Engineering a nanobody against Hfq

The target is the bacterial RNA-binding protein Hfq.

Target sequence: MKTSVNIQDQVLNQLRKDGTNVTVFLLNGFQIRGQIKGFDNFTVLFETEGKQQLVYKHAISTFAPQRNVEIDLEGTQQK

Starting nanobody, numbered sequentially rather than by an antibody scheme: QVQLVESGGGLVQAGASLRLSCAASGSEFGVIIVGKGWYRQAPGKQRELVAAINLLEATINYADSVKGRFTISRDRAKNMVYLQMNSLKPEDTAVYYCNFKVLSGLVVEESWGQGTQVTVSS

Predicted structure:
Amino acid sequence: MKTSVNIQDQVLNQLRKDGTNVTVFLLNGFQIRGQIKGFDNFTVLFETEGKQQLVYKHAISTFAPQRNVEIDLEGTQQK
Amino acid sequence: QVQLVESGGGLVQAGASLRLSCAASGSEFGVIIVGKGWYRQAPGKQRELVAAINLLEATINYADSVKGRFTISRDRAKNMVYLQMNSLKPEDTAVYYCNFKVLSGLVVEESWGQGTQVTVSS
Repeated sequence: MKTSVNIQDQVLNQLRKDGTNVTVFLLNGFQIRGQIKGFDNFTVLFETEGKQQLVYKHAISTFAPQRNVEIDLEGTQQK
Repeated sequence: QVQLVESGGGLVQAGASLRLSCAASGSEFGVIIVGKGWYRQAPGKQRELVAAINLLEATINYADSVKGRFTISRDRAKNMVYLQMNSLKPEDTAVYYCNFKVLSGLVVEESWGQGTQVTVSS
């Protein structure tokens, strides 16, 4: 009945569409700042100053956008 | 963490309309907004849902008591939420609270406003 909602994919897709800068905190203590260019089930493609790197989702502790990001889902339906 | 500021409350006569607004302010870091809504609490009663937008499911829910009279809407660019309240009744008298649900890191957190009083006289 309801479509399963994948919060991670919705957030990653919105960040990719908005193109906002995101700080990614890695489990090893390193930080990456850039834009999300794509992702799949296992990885996220980041671009930092024109250089792209593929980061495994499992290596990410958390991430924070530079400014507030709101999910933009067209056709919100009343229940 | 995120501060919410409501506006638009007041004293009105039954049958009148009011529009409530809520804006986020004072954020040190960006957050990912996943829900917005309005709740109310009348004296001696529990806080109850009035209207909420679930941005992750793209759904809007209203309390039965307000369906057809109240409309929730949002301005995504300004991170605002509104509640248009038409055909107000004395039983709508309550403190109305704005609520945002945000994803902060790995945790969904809720932020609440201080509330704005709506009083509907008969």

All structures and outcomes here are computed predictions, not measurements, and real binding may differ.

The first trial changes nanobody Leu56 to Glu, Ile60 to Asn and Leu103 to His. In the CDR2 loop, Leu56 rests on Hfq Ile7 and hydrogen-bonds through its backbone to Hfq Gln10, while Ile60 brushes the target's C-terminal tail. Leu103, in CDR3, grazes Hfq Ile7 and Val11. The variant ranks lower than the parent sequence, the best design so far, and is dropped. It has no reliable placement on Hfq, possibly because polar side chains replace leucines beside a nonpolar helix surface.

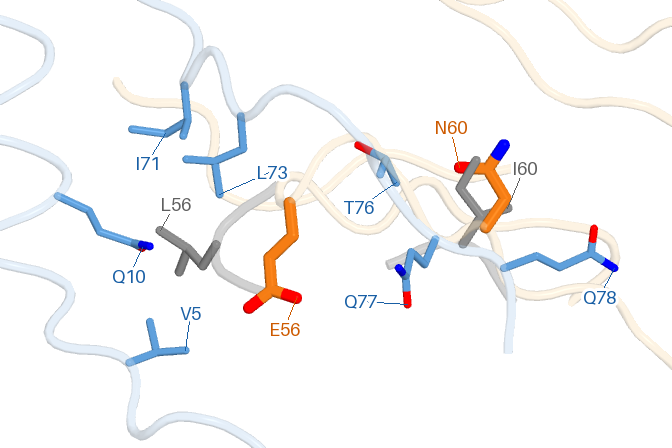
Leu56 to Glu and Ile60 to Asn, laid onto the parent's pose near Hfq Gln10, Ile71 and Thr76, with old side chains gray, new ones orange and target residues blue. These views use one predicted model apiece and draw its polar contacts as dashes; only those that persist from model to model count as bonds in the text.

The second trial changes Phe29 to Leu and Ile33 to His in CDR1, and Thr59 to Asp in CDR2. Ile33 pairs its backbone with Hfq Val69 and Ile71 and lies against Hfq Glu70. Phe29 and Thr59 only skim Hfq Asn68 and Thr76, respectively. This combination ranks lower, and its contacts are uncertain. Histidine may support the backbone pairing less well than isoleucine, though the other changes could contribute.

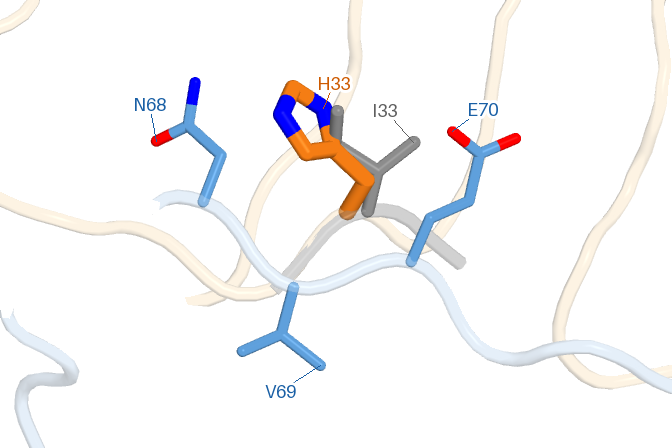
Ile33 to His, beside Hfq Asn68, Val69 and Glu70.

Next comes Leu56 to Tyr alone, at the CDR2 position that meets Hfq Ile7 and Gln10. The ranking falls, and no dependable complex emerges. Since tyrosine keeps much nonpolar surface, the site probably cares about shape too, preferring leucine to a long, flat ring with a hydroxyl tip.

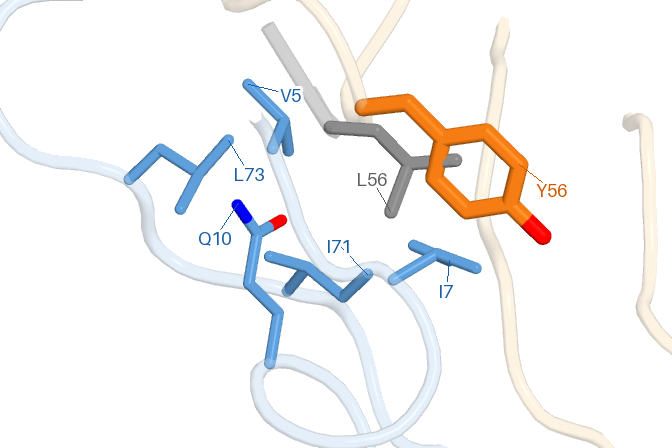
Leu56 to Tyr, near Hfq Ile7, Gln10 and Ile71.

The fourth trial combines Gly30 to Tyr, Ile32 to Val and Ile60 to Gln. In CDR1, Gly30 shares a backbone hydrogen bond with Hfq Pro65, and Ile32 nestles against Hfq Val11 and Pro65. Ile60 just reaches the target's tail. The result ranks below the parent sequence, with an unsettled binding mode. Tyrosine may restrict a bend that glycine allows, or the shorter valine may leave a gap in the nonpolar contact.

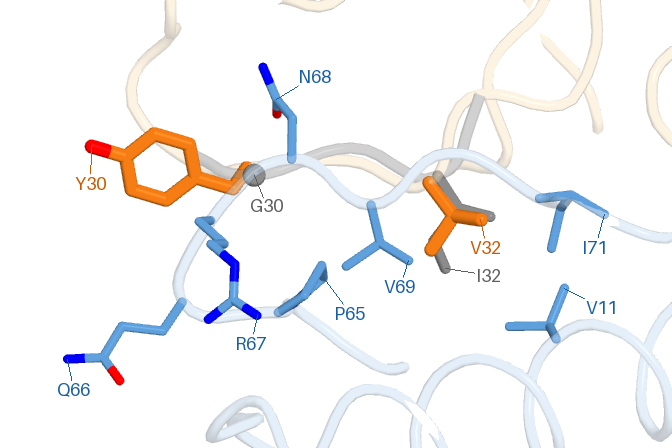
Ile32 to Val and Gly30 to Tyr, with Hfq Val11 and Pro65 through Val69.

The fifth trial changes Phe29 to Tyr, Val31 to Asp and Leu106 to Ala. The backbone of Val31, in CDR1, bonds to Hfq Asn68 and Val69. Phe29 grazes Hfq Asn68, and Leu106 in CDR3 grazes Hfq Ser61. The variant ranks about the same, so the parent sequence stays. Tyr29 now leans on Hfq Ala64, and Ala106 has no steady partner. Asp31 keeps the hydrogen bonds, presumably because they need only its backbone. Nanobody Ile33 gains contact with Hfq Asn68 but loses its bond to Hfq Ile71, so gains and losses may cancel.

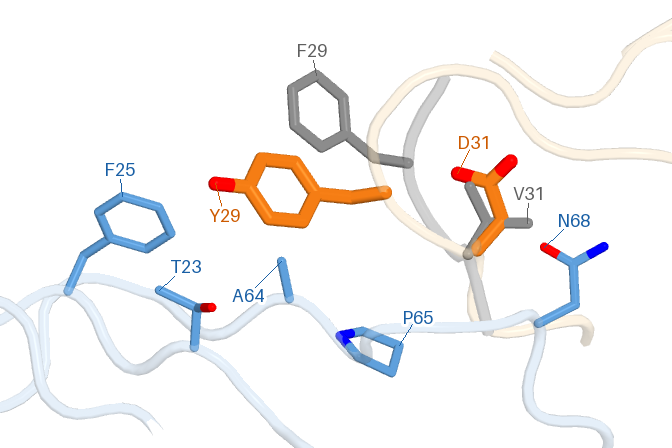
Val31 to Asp and Phe29 to Tyr, near Hfq Phe25, Ala64 and Asn68.

The sixth trial alters each binding loop, with Glu28 to Ser, Glu57 to Lys and Leu106 to Thr. Glu28 has no regular contact, Glu57 skims Hfq Val5 and Leu73, and Leu106 lightly meets Hfq Ser61. The ranking hardly moves, and the changes are not kept. None of the new residues engages Hfq consistently, which suggests that they lie at the rim of this interface.

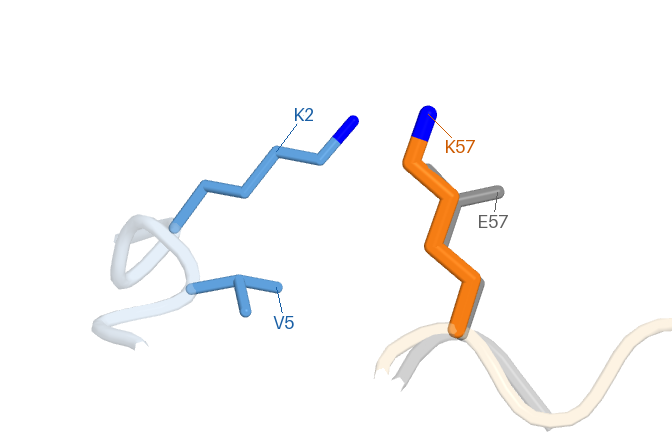
Glu57 to Lys, with Hfq Lys2 and Val5.

In the seventh trial, the change is Ala58 to Asn, replacing a CDR2 methyl group that sits against Hfq Leu73. The variant ranks roughly level with the parent sequence, which is retained. Asn58 only brushes Hfq Leu73 and Thr76. Nanobody Leu56 gains contact with Hfq Ile71, while framework Arg74 loses its hydrogen bond to that residue's backbone, apparently an even trade.

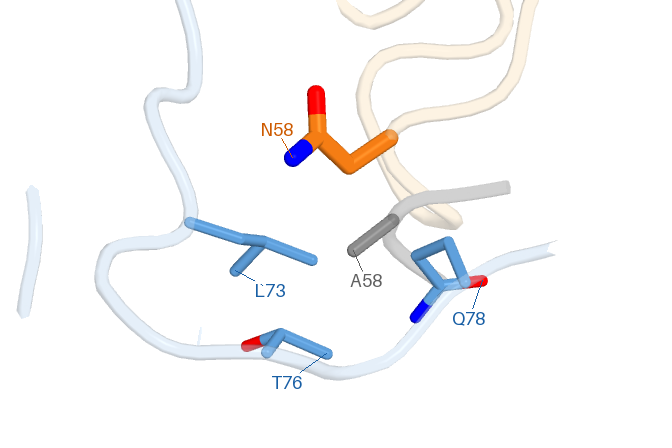
Ala58 to Asn, near Hfq Leu73, Thr76 and Gln78.

The eighth trial changes Ile53 to Val and Ala58 to Pro in CDR2, and Gly105 to Val in CDR3. Ala58 contacts Hfq Leu73, while Ile53 and Gly105 scarcely reach Hfq Thr76 and Thr62, respectively. The design ranks lower and cannot be placed with confidence. Proline restricts the backbone and lacks an amide hydrogen, so it may distort CDR2, but its effect is not separated from those of the valines.

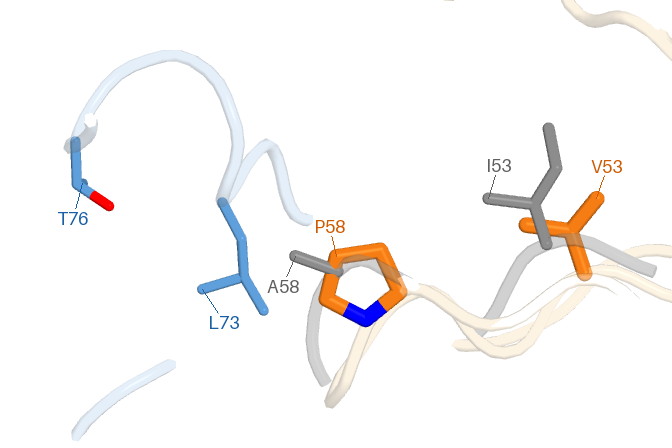
Ala58 to Pro and Ile53 to Val, with Hfq Leu73 and Thr76.

Val31 to Leu, Ile32 to Val and Glu57 to Asp make up the ninth trial. Val31 bonds through its backbone to Hfq Asn68 and Val69, Ile32 covers Hfq Val11 and Pro65, and Glu57 lightly touches Hfq Val5 and Leu73. Together the changes rank lower, leaving no trustworthy contacts to inspect. Valine at 32 is shared with the fourth trial, which hints, without proving it, that isoleucine's extra carbon matters.

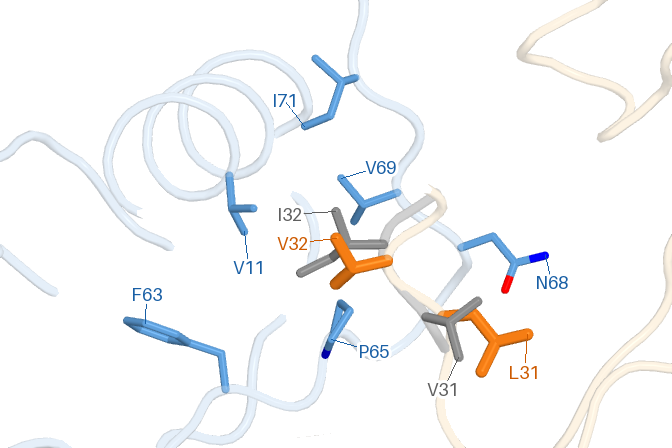
Ile32 to Val and Val31 to Leu, near Hfq Val11, Pro65, Asn68 and Val69.

The tenth trial changes Phe29 to Asn, Gly30 to Asp and Ile53 to Lys. Gly30 bonds to the backbone of Hfq Pro65, while Phe29 and Ile53 make glancing contact with Hfq Asn68 and Thr76. This variant ranks below the parent sequence, and its position on Hfq is unclear. Losing glycine's flexibility would fit the fourth trial too, although removing the aromatic ring or adding charges could also be responsible.

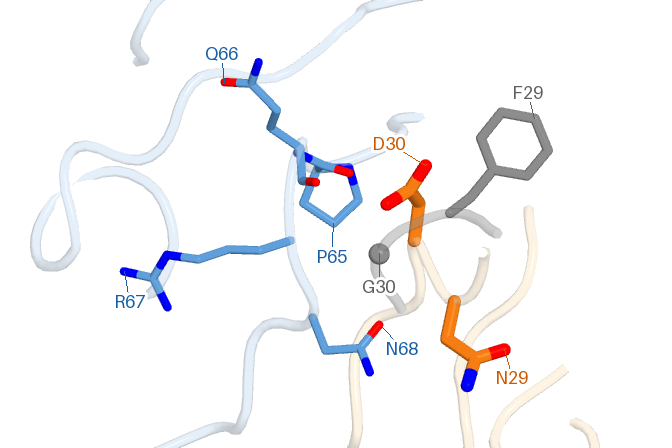
Gly30 to Asp and Phe29 to Asn, beside Hfq Pro65 through Asn68.

The eleventh trial tests Glu57 to Arg, at the CDR2 position that skims Hfq Val5 and Leu73. The ranking is essentially unchanged, and the starting nanobody remains the parent sequence. Arg57 finds no lasting partner. As with lysine earlier, reversing the charge seems to matter little where the side chain hardly meets the target.

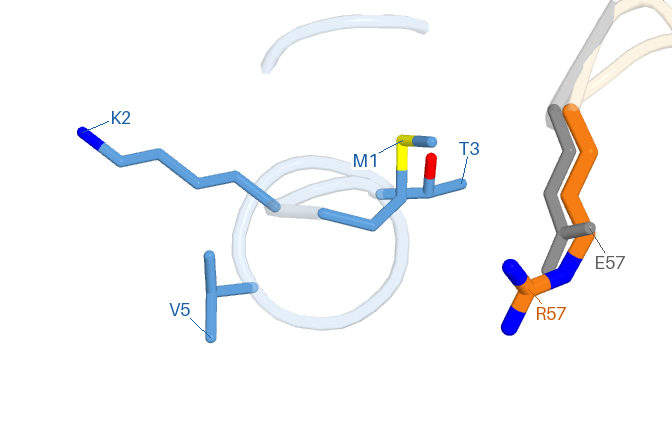
Glu57 to Arg, with Hfq Met1, Lys2, Thr3 and Val5.

The twelfth trial joins Phe29 to Tyr, Val34 to Tyr and Ala58 to Asn. In CDR1, Phe29 grazes Hfq Asn68 and Val34 grazes Hfq Ile71, while Ala58 rests on Hfq Leu73. The variant ranks higher and becomes the parent sequence, with all three changes carried forward. Tyr29 lies against Hfq Phe25 and Ala64, whereas Tyr34 and Asn58 touch Hfq Ile71 and Leu73 only faintly. Nanobody Ile32 adds contacts with Hfq Leu15 and Val69, and nanobody Leu106 settles on Hfq Thr62. Broader nonpolar contact may explain the gain. Only Tyr34 is untried before this point, but its contacts offer no explanation, and no single change can take the credit.

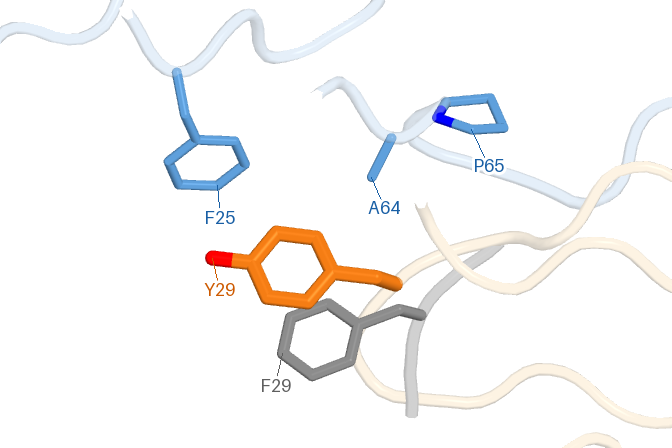
Phe29 to Tyr, with Hfq Phe25, Ala64 and Pro65.

The thirteenth trial changes Ile33 to Thr in this new parent sequence. Ile33 pairs its backbone with Hfq Val69 and Ile71 and presses against Hfq Glu70. The substitution ranks lower, with no well-defined complex. Threonine has the same backbone groups and similar branching, so isoleucine's larger nonpolar side chain probably matters, perhaps by shielding the hydrogen bonds from water. The earlier result with polar histidine fits this reading.

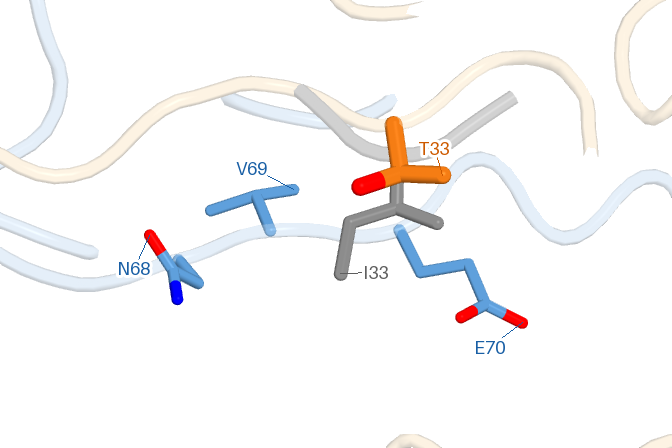
Ile33 to Thr, beside Hfq Asn68, Val69 and Glu70.

The fourteenth trial changes Tyr29 to Leu, Ile32 to Glu and Leu56 to Arg. Tyr29 contacts Hfq Phe25 and Ala64, Ile32 sits among Hfq Val11, Leu15, Pro65, Val69 and Ile71, and Leu56 meets Hfq Ile7 and Ile71. The design ranks far lower, and no credible arrangement is predicted. Burying glutamate among nonpolar residues is a likely cost, because it sheds water without gaining an opposite charge. Arginine at 56 and the lost ring at 29 may add to the penalty.

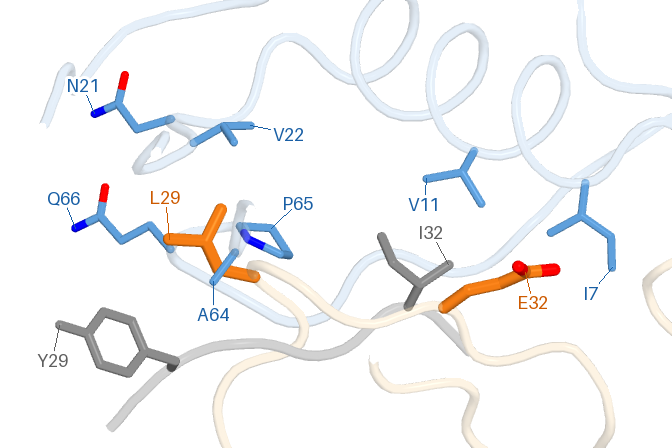
Ile32 to Glu and Tyr29 to Leu, laid onto the parent's pose near Hfq Val11, Ala64 and Pro65.

The fifteenth trial brings together Tyr29 to Trp, Leu55 to Ser and Asn58 to Lys. Tyr29 rests on Hfq Phe25 and Ala64, Leu55 in CDR2 lies along Hfq Glu70 and Ile71, and Asn58 brushes Hfq Leu73. The ranking drops, and the new contacts cannot be assigned. Serine probably covers the target's loop less well than leucine, though bulky tryptophan or charged lysine may also fit poorly.

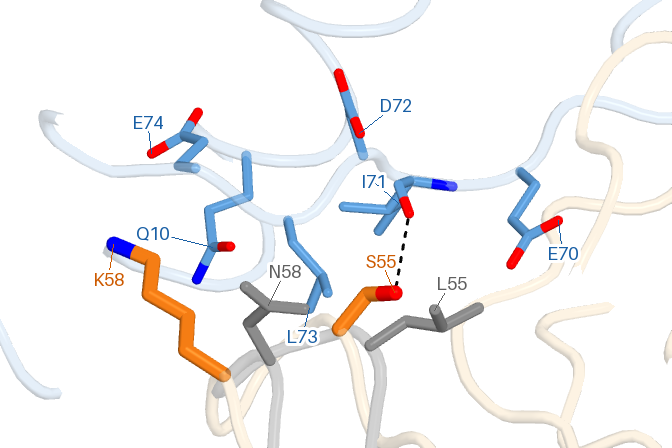
Leu55 to Ser and Asn58 to Lys, near Hfq Gln10 and Glu70 through Glu74.

The sixteenth trial changes Gly105 to Phe, at a CDR3 position that only skims Hfq Thr62 and Phe63. The variant ranks far higher and becomes the parent sequence. Phe105 spreads over Hfq Phe25, Thr62 and Ala64, and its backbone hydrogen-bonds to that threonine. Nanobody Tyr29 now also reaches Hfq Thr23 and nanobody Leu106 reaches Hfq Phe63, although nanobody Ile32 gives up Hfq Leu15 and Val69. The ring probably covers strand surface that glycine leaves bare. Valine here ranks lower in the eighth trial, but it is smaller and comes with other changes on a different parent.

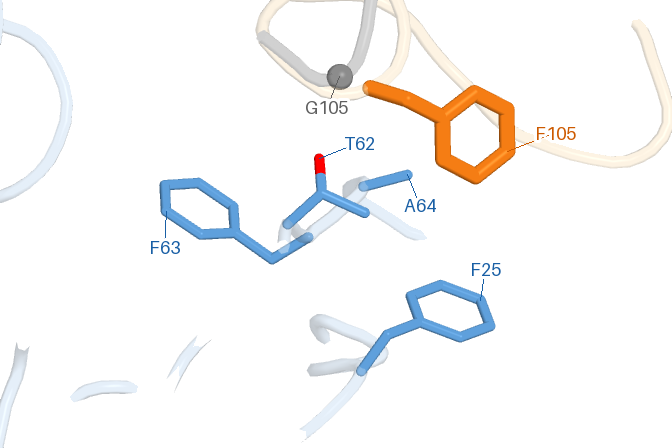
Gly105 to Phe, with Hfq Phe25, Thr62, Phe63 and Ala64.

This design is the best overall. It carries Phe29 to Tyr, Val34 to Tyr, Ala58 to Asn and Gly105 to Phe, ranks far higher than the starting nanobody and has a confidently predicted interface.

Final sequence: QVQLVESGGGLVQAGASLRLSCAASGSEYGVIIYGKGWYRQAPGKQRELVAAINLLENTINYADSVKGRFTISRDRAKNMVYLQMNSLKPEDTAVYYCNFKVLSFLVVEESWGQGTQVTVSS

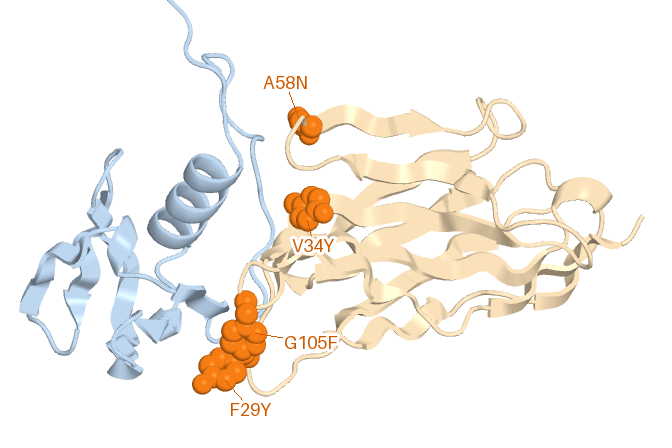
The whole final complex, with Hfq pale blue, the nanobody pale orange and the side chains that differ from the start as orange spheres.

Against Hfq, the predictions favor aromatic cover for the strand surface around target Phe25, Thr62 and Ala64. Nanobody Phe105 is the clearest gain, with Tyr29 sharing the patch and Leu106 alongside. They also favor a CDR1 whose backbone, at positions 30, 31 and 33, pairs with Hfq between Pro65 and Ile71. Glycine at 30 and isoleucines at 32 and 33 appear to suit this stretch, while leucines at 55, 56 and 103 cover the target around Ile71 and Ile7.

The framework supplies polar partners. Nanobody Arg74 and Arg76, with Lys36 of CDR1, form salt bridges to the acidic group of Hfq Asp18, Glu70 and Asp72, and nanobody Asn79 hydrogen-bonds to Hfq Glu70, though no trial tests these positions. Nanobody positions 28 and 57 seem more tolerant, and position 58 accepts asparagine.

The predictions disfavor threonine at nanobody position 33 and tyrosine at 56, each tested alone. Combined changes also warn against replacing Gly30, shortening Ile32 or Leu55, placing proline at 58 and, especially, putting charge at 32 or 56, where the target presents nonpolar surface.